# Antibody substitutions against a DUF1902 domain-containing protein

The target is a DUF1902 domain-containing protein from Actinophytocola sp.

Target sequence: MNVTVTRDDGLWVAVAEGLPEGVVGAMDYEHFSDLHAEFPDFLADLLDRDPGPIEWRYEIKSWRPSGNAIGRTP

Starting Fv: VH: QVQLQQSGAELMKPGASVKISCKATGYTFTDHYMAWVKQRPGHGLEWIGEIDPEDGDTNYNEKFKGKATFTADTSSNTAYMQLSSLTSEDSAVYYCARGYASSTRLAYWGQGTTLTVSS VL: DIQMTQTTSSLSASLGDRVTISCRASQDIRKNLNWYQQKPDGTVKLLIYYTSRLQSGVPSRFSGSGSGTDYSLTISNLEQEDIATYFCQQTFLYPFTFGGGTKLEIK

In silico complex, binder last:
């Protein structure tokens, strides 16, 4: 599962892609260590299953989820 | 500091259209989704939808499709909501609200715009 | 759509009380629930997101809990400034629906 991590408005933001239609897989954290420790558990709860291997991508500037990541259809 | 300044109160006739503005300051306008929320007495808050100002992509609550149209002007850092074919059901306070990278956490709200539709 | 129900539309309490406001979803929302405060002047403020995470600048006397379909907001040591209407909102599936609100009054 692909997860993008960015810095946004003083928070660390994680966004997962490839989620079911209409499901949003985004969470923010005050500390980077909390993101890494807790986001996989957030995804497992969101999916009601193990998310599997996570492919972490780190961006040095703001990034927002694509339509796929938030389950929107153009 | 983040601010969302909405346009003033509107008094409109049934059948007309109105455009409510939300001017954003204190952040990079294109970095964040803008949500719109309706409040009528007895109906609480209703999520109308959201717009991505970067590319103009929108997501509407089905209940408001055909009623509400969102636009964003990146040159003036202003989001707009147009309401068409006004009825008394459209009389409400309308808010714009900004989240973070998504609209799942609306941390910043405009002051609200009161719309009154009367014959 | 996911319907959010706040069965109690208004609630009276005394200063210093502990107050609990309930919110129920029509289906499991996997803890994707926010709480908002609307003051009498119309000002809206985010209090809690993802069930129990406190928004920056919100007093620690506010707390949230729940899972599945049942969620609650607790205000401990009630203060005069807590006179407001409280709304829950689910953020699990579009559209991100709100509850009907619970108006809190001090007697």
């Amino acid at each position: 599962m692909n997860v993008t991590v960015t810095r946004d408005d003083g928070l660390w933001v994680a966004v997962a892609e490839g989620l079911p239609e209409g499901v949003v897989g985004a969470m923010d954290y005050e500390h980077f260590s909390d993101l890494h420790a807790e986001f996989p558990d957030f995804l497992a709860d969101l999916l009601d299953r193990d998310p599997g291997p996570i492919e972490w991508r780190y961006e040095i500037k703001s990034w927002r989820p694509s339509g796929n990541a938030i389950g929107r259809t153009p | 500091q983040v601010q969302l300044q909405q346009s003033g109160a509107e008094l409109m006739k049934p059948g007309a259209s109105v455009k409510i503005s939300c001017k954003a300051t204190g952040y990079t306008f294109t970095d964040h989704y803008m949500a719109w929320v309706k409040q009528r007495p007895g109906h609480g808050l209703e999520w109308i939808g959201e717009i991505d100002p970067e590319d103009g992509d929108t997501n509407y609550n089905e209940k408001f499709k055909g009623k509400a149209t969102f636009t964003a002007d990146t040159s003036s850092n202003t989001a707009y909501m147009q309401l068409s074919s006004l009825t008394s059901e459209d009389s409400a306070v309308y808010y714009c609200a900004r989240g973070y990278a998504s609209s799942t956490r609306l941390a910043y709200w405009g002051q609200g715009t009161t719309l009154t539709v009367s014959s | 759509d996911i319907q959010m129900t706040q069965t109690t539309s208004s609630l009276s309490a005394s200063l210093g009380d502990r107050v609990t406001i309930s919110c129920r979803a029509s289906q499991d929302i996997r803890k994707n629930l926010n709480w908002y405060q609307q003051k009498p002047d119309g000002t809206v403020k985010l209090l809690i997101y993802y069930t129990s995470r406190l928004q920056s600048g919100v007093p620690s006397r506010f707390s949230g809990s729940g899972s599945g379909t049942d969620y609650s907001l607790t205000i401990s040591n009630l203060e005069q400034e807590d006179i407001a209407t409280y709304f829950c909102q689910q953020t699990f599936l579009y559209p991100f629906t709100f509850g009907g609100g619970t108006k809190l009054e001090i007697k």

All structures and binding outcomes here come from computation, not from experiment.

## Candidate 1

H:D31T/H:R105Q changes two heavy-chain residues (H: and L: mark the antibody chains, each numbered sequentially; target residues have no prefix). H:D31 in CDR-H1 hydrogen-bonds to R64 through its backbone, and H:R105 in CDR-H3 forms a salt bridge with D28.

The pair is predicted to bind worse and is dropped. No reliable pose emerges, so losing the charge opposite D28 is only a plausible cause.

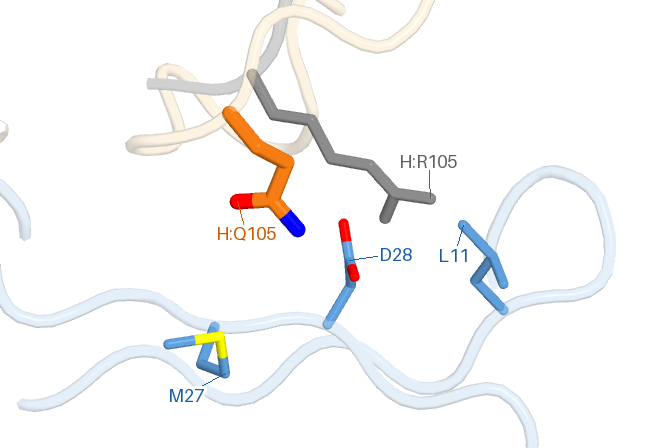
H:R105Q near L11, M27 and D28, with the old side chain gray, the new one orange and target residues blue. The close-ups each come from a single predicted structure, whose polar contacts are dashed; the discussion ignores those that don't recur across predictions.

## Candidate 2

In H:R98K/L:Y50M, the CDR-H3 arginine pairs with D9, and the CDR-L2 tyrosine rests against M27 and F42.

Predicted affinity falls, and the complex cannot be modelled with confidence. Lysine keeps the charge with less reach, and methionine lacks the flat ring; either could matter.

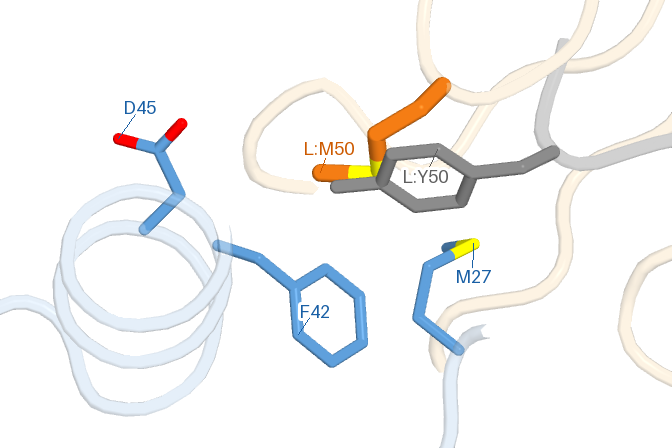
L:Y50M beside M27, F42 and D45.

## Candidate 3

Next is H:S103T/L:R30K. H:S103 in CDR-H3 has no stable contact, while L:R30 in CDR-L1 lies against L46 and D48 and hydrogen-bonds to the L46 backbone.

This is predicted to bind far better and becomes the parent sequence. L:K30 packs on D45 and forms a salt bridge with D48, and H:H32 gains a hydrogen bond to D8. H:T103 still has no stable contact. Lysine may fit this acidic helix end better, though neither substitution is tested alone.

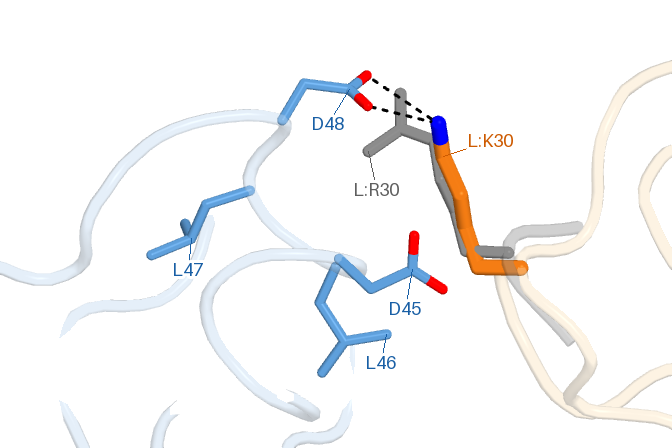
L:R30K with D45, L46, L47 and D48.

## Candidate 4

L:Y50R/L:F92E replaces two aromatics: L:Y50, on M27 and F42, and L:F92 in CDR-L3, on L46.

The predicted effect is strongly negative, with no trustworthy pose. Placing charges against these hydrophobic residues probably costs both packing and desolvation energy.

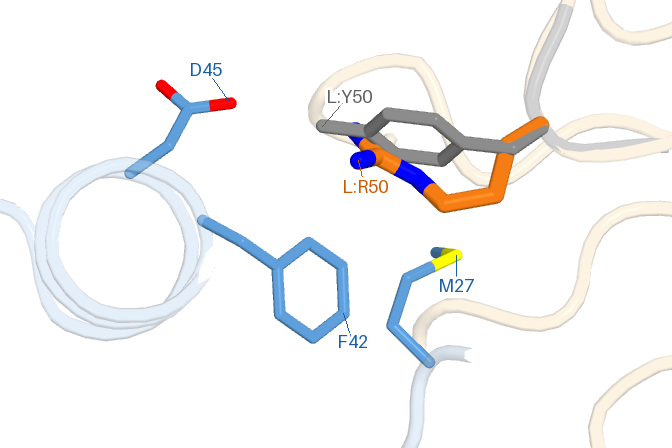
L:Y50R near M27, F42 and D45, with the variant laid onto the earlier pose.

## Candidate 5

H:S102A/L:K30R alters a CDR-H3 serine that grazes V24 and A26, plus the lysine touching D45 and D48.

The combination is expected to hurt. H:A102 only brushes V24, and L:Y49 picks up M27. The restored arginine hydrogen-bonds to the backbones of D45 and L46 but lacks the D48 salt bridge, which may be the more valuable interaction.

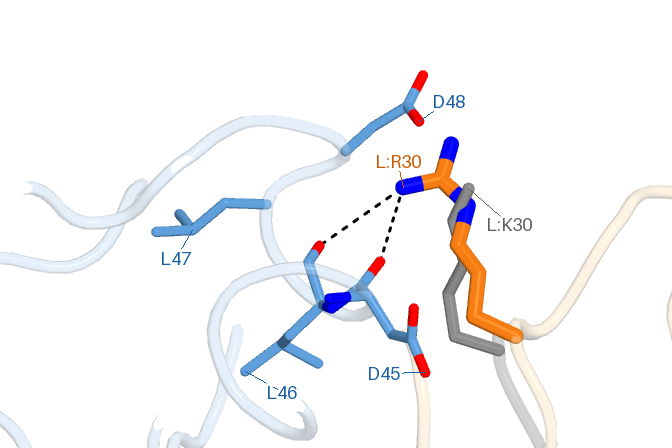
L:K30R alongside D45, L46, L47 and D48.

## Candidate 6

With H:Y33Q/L:K30P, the residues replaced are a CDR-H1 tyrosine packed on R64 and, again, the lysine at D45 and D48.

This candidate is predicted to bind worse. Glutamine finds no lasting partner, proline keeps only D45, and H:Y100 loses D9. Giving up ring packing and a salt bridge together likely accounts for it.

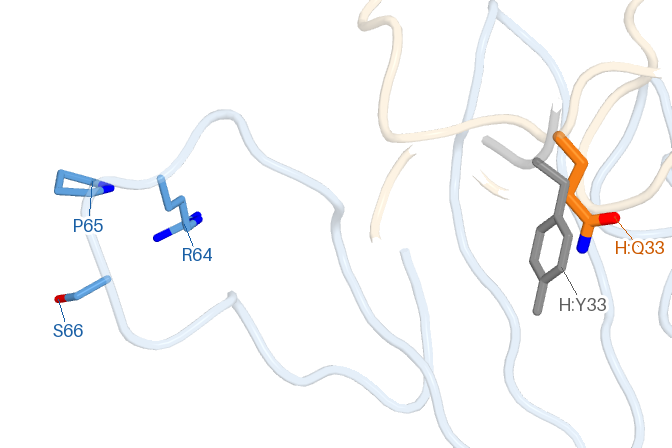
H:Y33Q near R64, P65 and S66.

## Candidate 7

H:Y100K/L:K30R changes the CDR-H3 tyrosine lying on D9 and L11, along with the lysine paired with D48.

Predicted affinity drops. H:K100 keeps L11 but forms no salt bridge with the nearby aspartates, and L:Y49 loses its hydrogen bond to D28. L:R30 touches D45, D48 and the L46 backbone, again without a salt bridge, which may contribute.

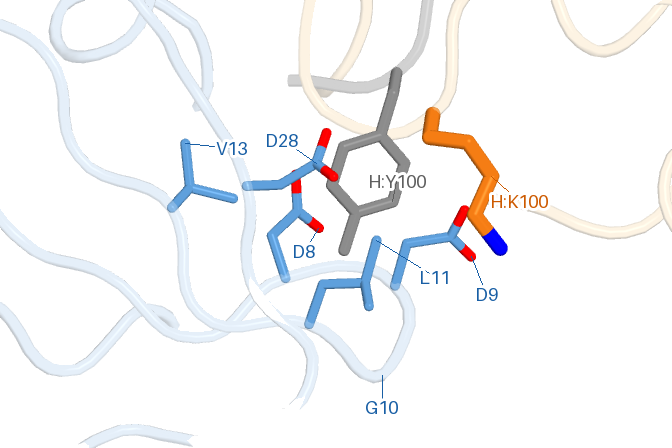
H:Y100K among D8, D9, G10, L11, V13 and D28.

## Candidate 8

In H:A101G/L:L93K, the CDR-H3 alanine skims V13 and the CDR-L3 leucine packs on G22.

The predicted effect is positive, making this the parent sequence. H:G101 lightly touches D8, L11, V13 and D28, and L:K93 covers G22 and V23. L:F92 gains V23 packing and a backbone-to-backbone hydrogen bond with V24. Lost are H:Y33 on R64, H:T104 on V24 and the L:Y49 bond to D28. The loops appear to reseat, perhaps helped by glycine's flexibility, but the credit cannot be divided.

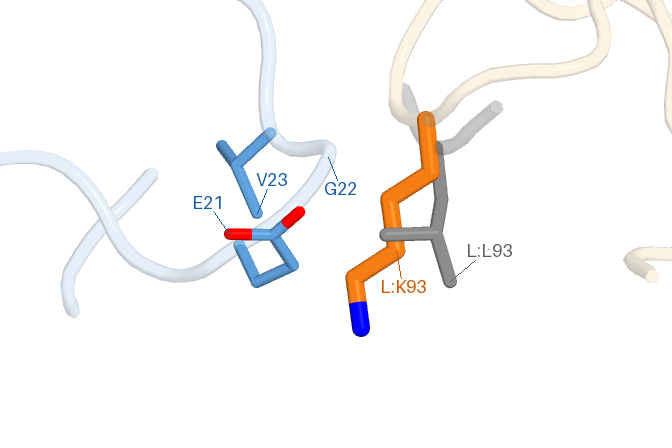
L:L93K next to E21, G22 and V23.

## Candidate 9

H:G101L/L:Y50G adds bulk at the lightly contacting glycine and removes the ring from M27 and F42.

It is predicted to bind much worse. H:L101 reaches D8, V13 and P65, and H:Y33 and H:T104 gain contacts. However, L:G50 barely reaches M27, and L:Y94 loses its G22 hydrogen bond and V24 packing. The heavy-chain gains apparently cannot replace the light chain's grip.

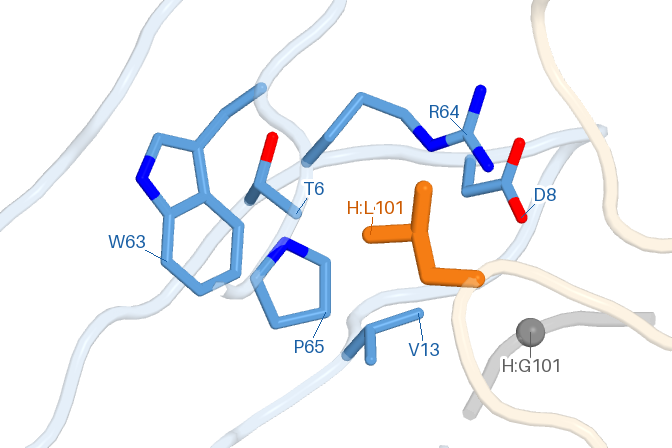
H:G101L with T6, D8, V13, W63, R64 and P65, the old binder laid onto the new pose.

## Candidate 10

L:R53M/L:K93L replaces the lysine on G22 and V23 and a well-connected CDR-L2 arginine. L:R53 packs on M27, hydrogen-bonds to the D28 backbone and forms a salt bridge with E38.

Predicted affinity falls sharply. L:L93 retains both contacts, whereas L:M53 holds none steadily. The arginine is the likelier loss, since methionine cannot supply its polar interactions.

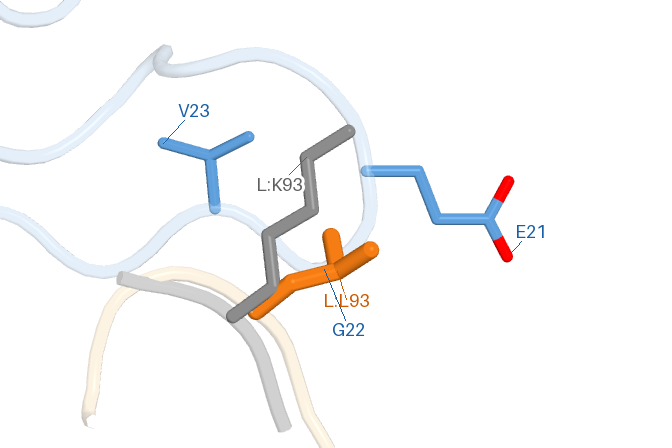
L:K93L against E21, G22 and V23.

## Candidate 11

H:G101K/L:Y50W enlarges both the glycine near V13 and the tyrosine on M27 and F42.

This is expected to hurt badly. H:K101 packs on V15, tryptophan keeps both partners, H:D31 pairs with K61, and H:T104 regains V24. These contacts do not explain the result, though crowding or a charge on a hydrophobic strand could.

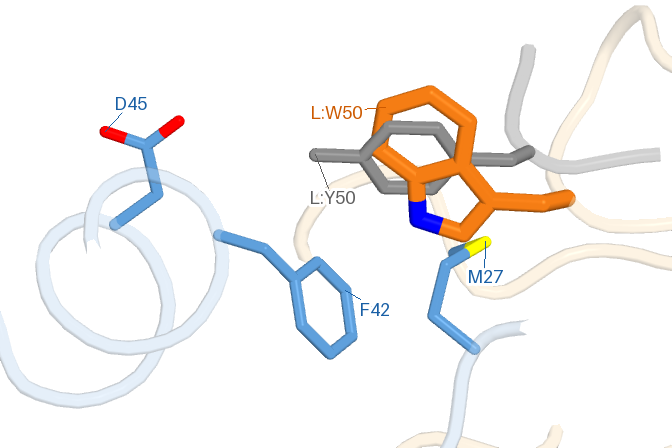
L:Y50W facing M27, F42 and D45.

## Candidate 12

Now consider H:S102Y/L:N32S. In the current parent sequence, H:S102 lies along A26, M27 and D28, hydrogen-bonding to D28 through backbone and side chain. L:N32 in CDR-L1 grazes F42 and L46.

The predicted effect is negative. H:Y102 instead contacts V15, A26, R64 and I70, while H:D31 and H:Y33 re-engage R64. L:S32 brushes only L46. The bulky ring may push the heavy chain into a less favorable position.

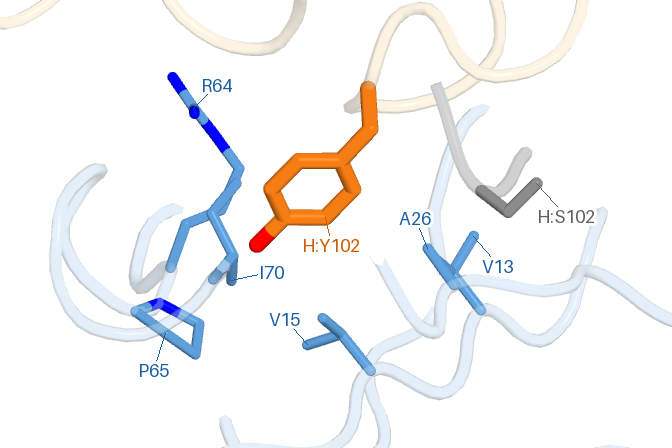
H:S102Y among V13, V15, A26, R64, P65 and I70, the old binder laid onto the new pose.

## Candidate 13

H:Y100I/H:S102K changes two CDR-H3 residues, the tyrosine on D9 and L11 and the serine bonded to D28.

The pair is predicted to bind better and is carried forward as the parent sequence. H:I100 keeps L11, while H:K102 only skims V13, V15 and A26, so the serine's hydrogen bonds look dispensable. H:T103 now packs on V13, H:H32 packs on D9, and H:D31 forms a salt bridge with K61. The benefit may come from these neighbors settling in.

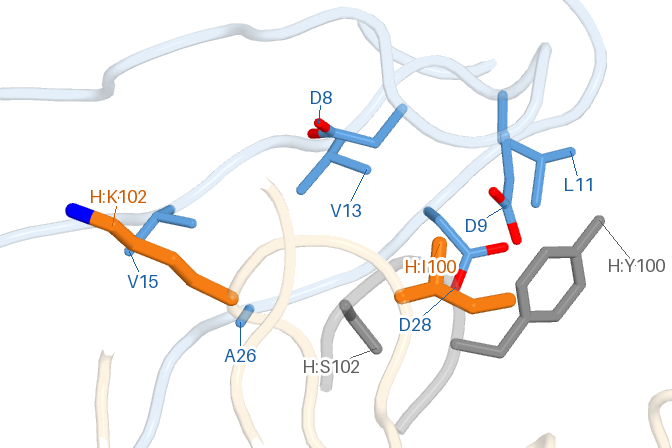
H:Y100I and H:S102K with D8, D9, L11, V13, V15, A26 and D28.

## Candidate 14

In H:D31Y/L:Y94R, the aspartate pairs with K61 but sits near the like-charged D8. L:Y94 in CDR-L3 packs on G22 and V24 and shares a backbone hydrogen bond with G22.

Predicted affinity declines. H:Y31 merely packs on K61, and L:R94 keeps only the backbone bond. H:K102 gains V15 as H:T103 loses V13. Any relief from D8 repulsion seems outweighed by the lost salt bridge and packing.

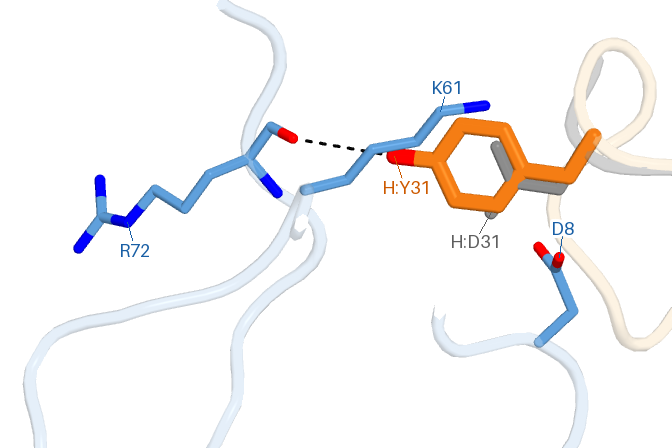
H:D31Y near D8, K61 and R72.

## Candidate 15

H:H32K/L:T91V replaces a CDR-H1 histidine packed on D8 and D9 and a CDR-L3 threonine just touching V24.

The candidate is predicted to bind far worse. Lysine forms a salt bridge with D8 but leaves D9, H:I100 moves from L11 to D9, and H:T103 loses M27. L:V91 still just touches V24. The new charge pair may come at the cost of CDR-H3's hydrophobic packing.

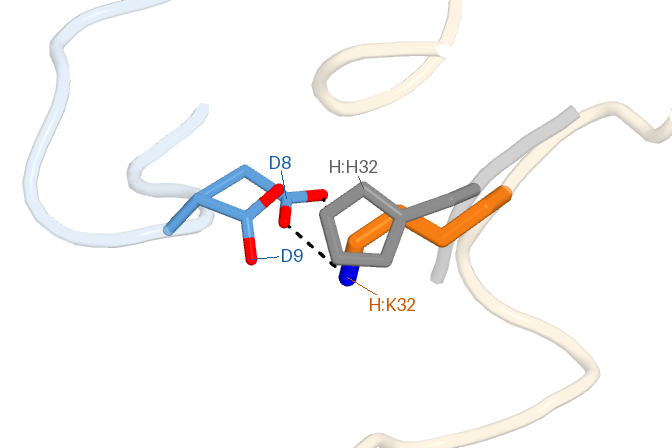
H:H32K opposite D8 and D9.

## Candidate 16

Two tyrosines change in H:Y108H/L:Y94I: one in CDR-H3 that grazes D9, and the one on G22 and V24.

This is expected to hurt. Histidine still grazes D9, but isoleucine retains only the backbone bond to G22. The H:D31 salt bridge and H:T103's V13 contact disappear, while H:K102 gains V15. Hydrophobicity alone seems insufficient at L:94.

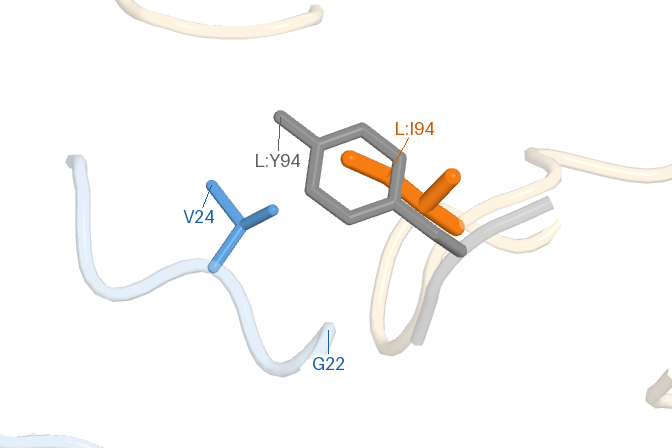
L:Y94I beside G22 and V24.

## Candidate 17

L:Y50W/L:Y94S swaps the tyrosine on M27 and F42 and the tyrosine on G22 and V24.

The predicted effect is large and negative. Tryptophan keeps its partners, serine holds only the backbone bond, and again H:T103 loses V13 while H:K102 gains V15. Lost packing at L:94 probably contributes. Both candidates carrying L:W50 fare very poorly, which also casts suspicion on the larger ring.

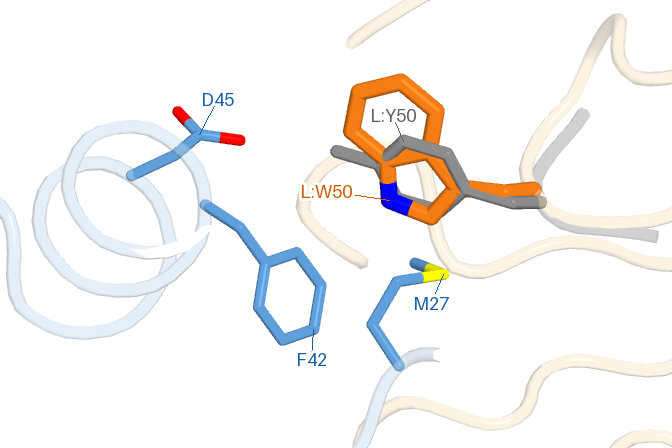
L:Y50W against M27, F42 and D45.

## Candidate 18

H:R105K/L:Y94F makes conservative changes to the arginine paired with D28 and the tyrosine on G22 and V24.

It is predicted to bind worse. Lysine preserves the salt bridge, and L:Y49 gains packing and a hydrogen bond with D28. Phenylalanine keeps both G22 interactions but misses V24. Every replacement tried at L:94 loses that contact, making it a likely factor.

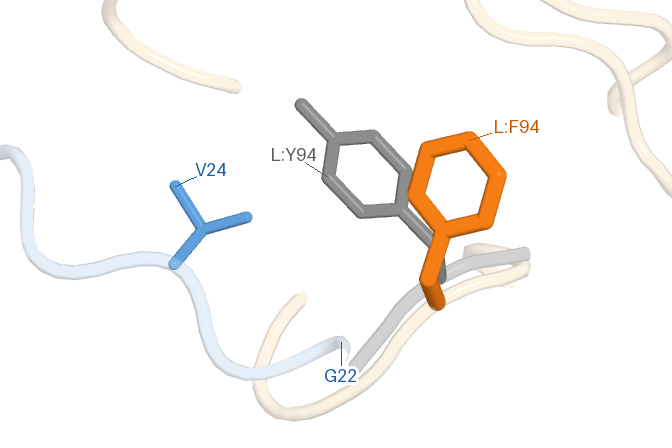
L:Y94F with G22 and V24.

## What the predictions favor

The best design is candidate 13, which carries H:Y100I/H:A101G/H:S102K/H:S103T/L:R30K/L:L93K. It has a confidently modelled interface and is predicted to bind far better than the starting Fv.

Final Fv: VH: QVQLQQSGAELMKPGASVKISCKATGYTFTDHYMAWVKQRPGHGLEWIGEIDPEDGDTNYNEKFKGKATFTADTSSNTAYMQLSSLTSEDSAVYYCARGIGKTTRLAYWGQGTTLTVSS VL: DIQMTQTTSSLSASLGDRVTISCRASQDIKKNLNWYQQKPDGTVKLLIYYTSRLQSGVPSRFSGSGSGTDYSLTISNLEQEDIATYFCQQTFKYPFTFGGGTKLEIK

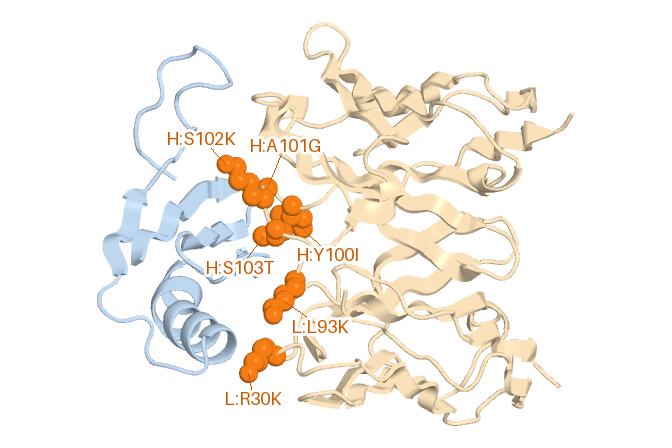
The final complex, with the target pale blue, the binder pale orange and side chains that differ from the start as orange spheres.

Because substitutions come in pairs, preferences at single positions are inferences. The predictions favor positive side chains opposite the target's acids: H:R98 at D9, H:R105 at D28, L:R53 at E38 and L:K30 at D48. H:D31 supplies the opposite polarity for K61, and H:H32 packs on D8 and D9.

The hydrophobic surface favors light-chain aromatics: L:Y50 on M27 and F42, L:F92 on V23 and L46, and L:Y94 and L:F96 on V24. CDR-L3 also makes backbone hydrogen bonds to G22 and V24, with L:K93 lying over G22 and V23. Along the strands, the favored arrangement puts compact, branched H:I100 on L11 and H:T103 on V13, A26 and M27, with glycine at H:101.

The predictions argue against replacing L:Y50 or L:Y94, even with other aromatics, and against removing the charge at L:53, enlarging H:101 or putting charges in place of the aromatic rings. They also disfavor gaining a contact or salt bridge at the expense of established packing.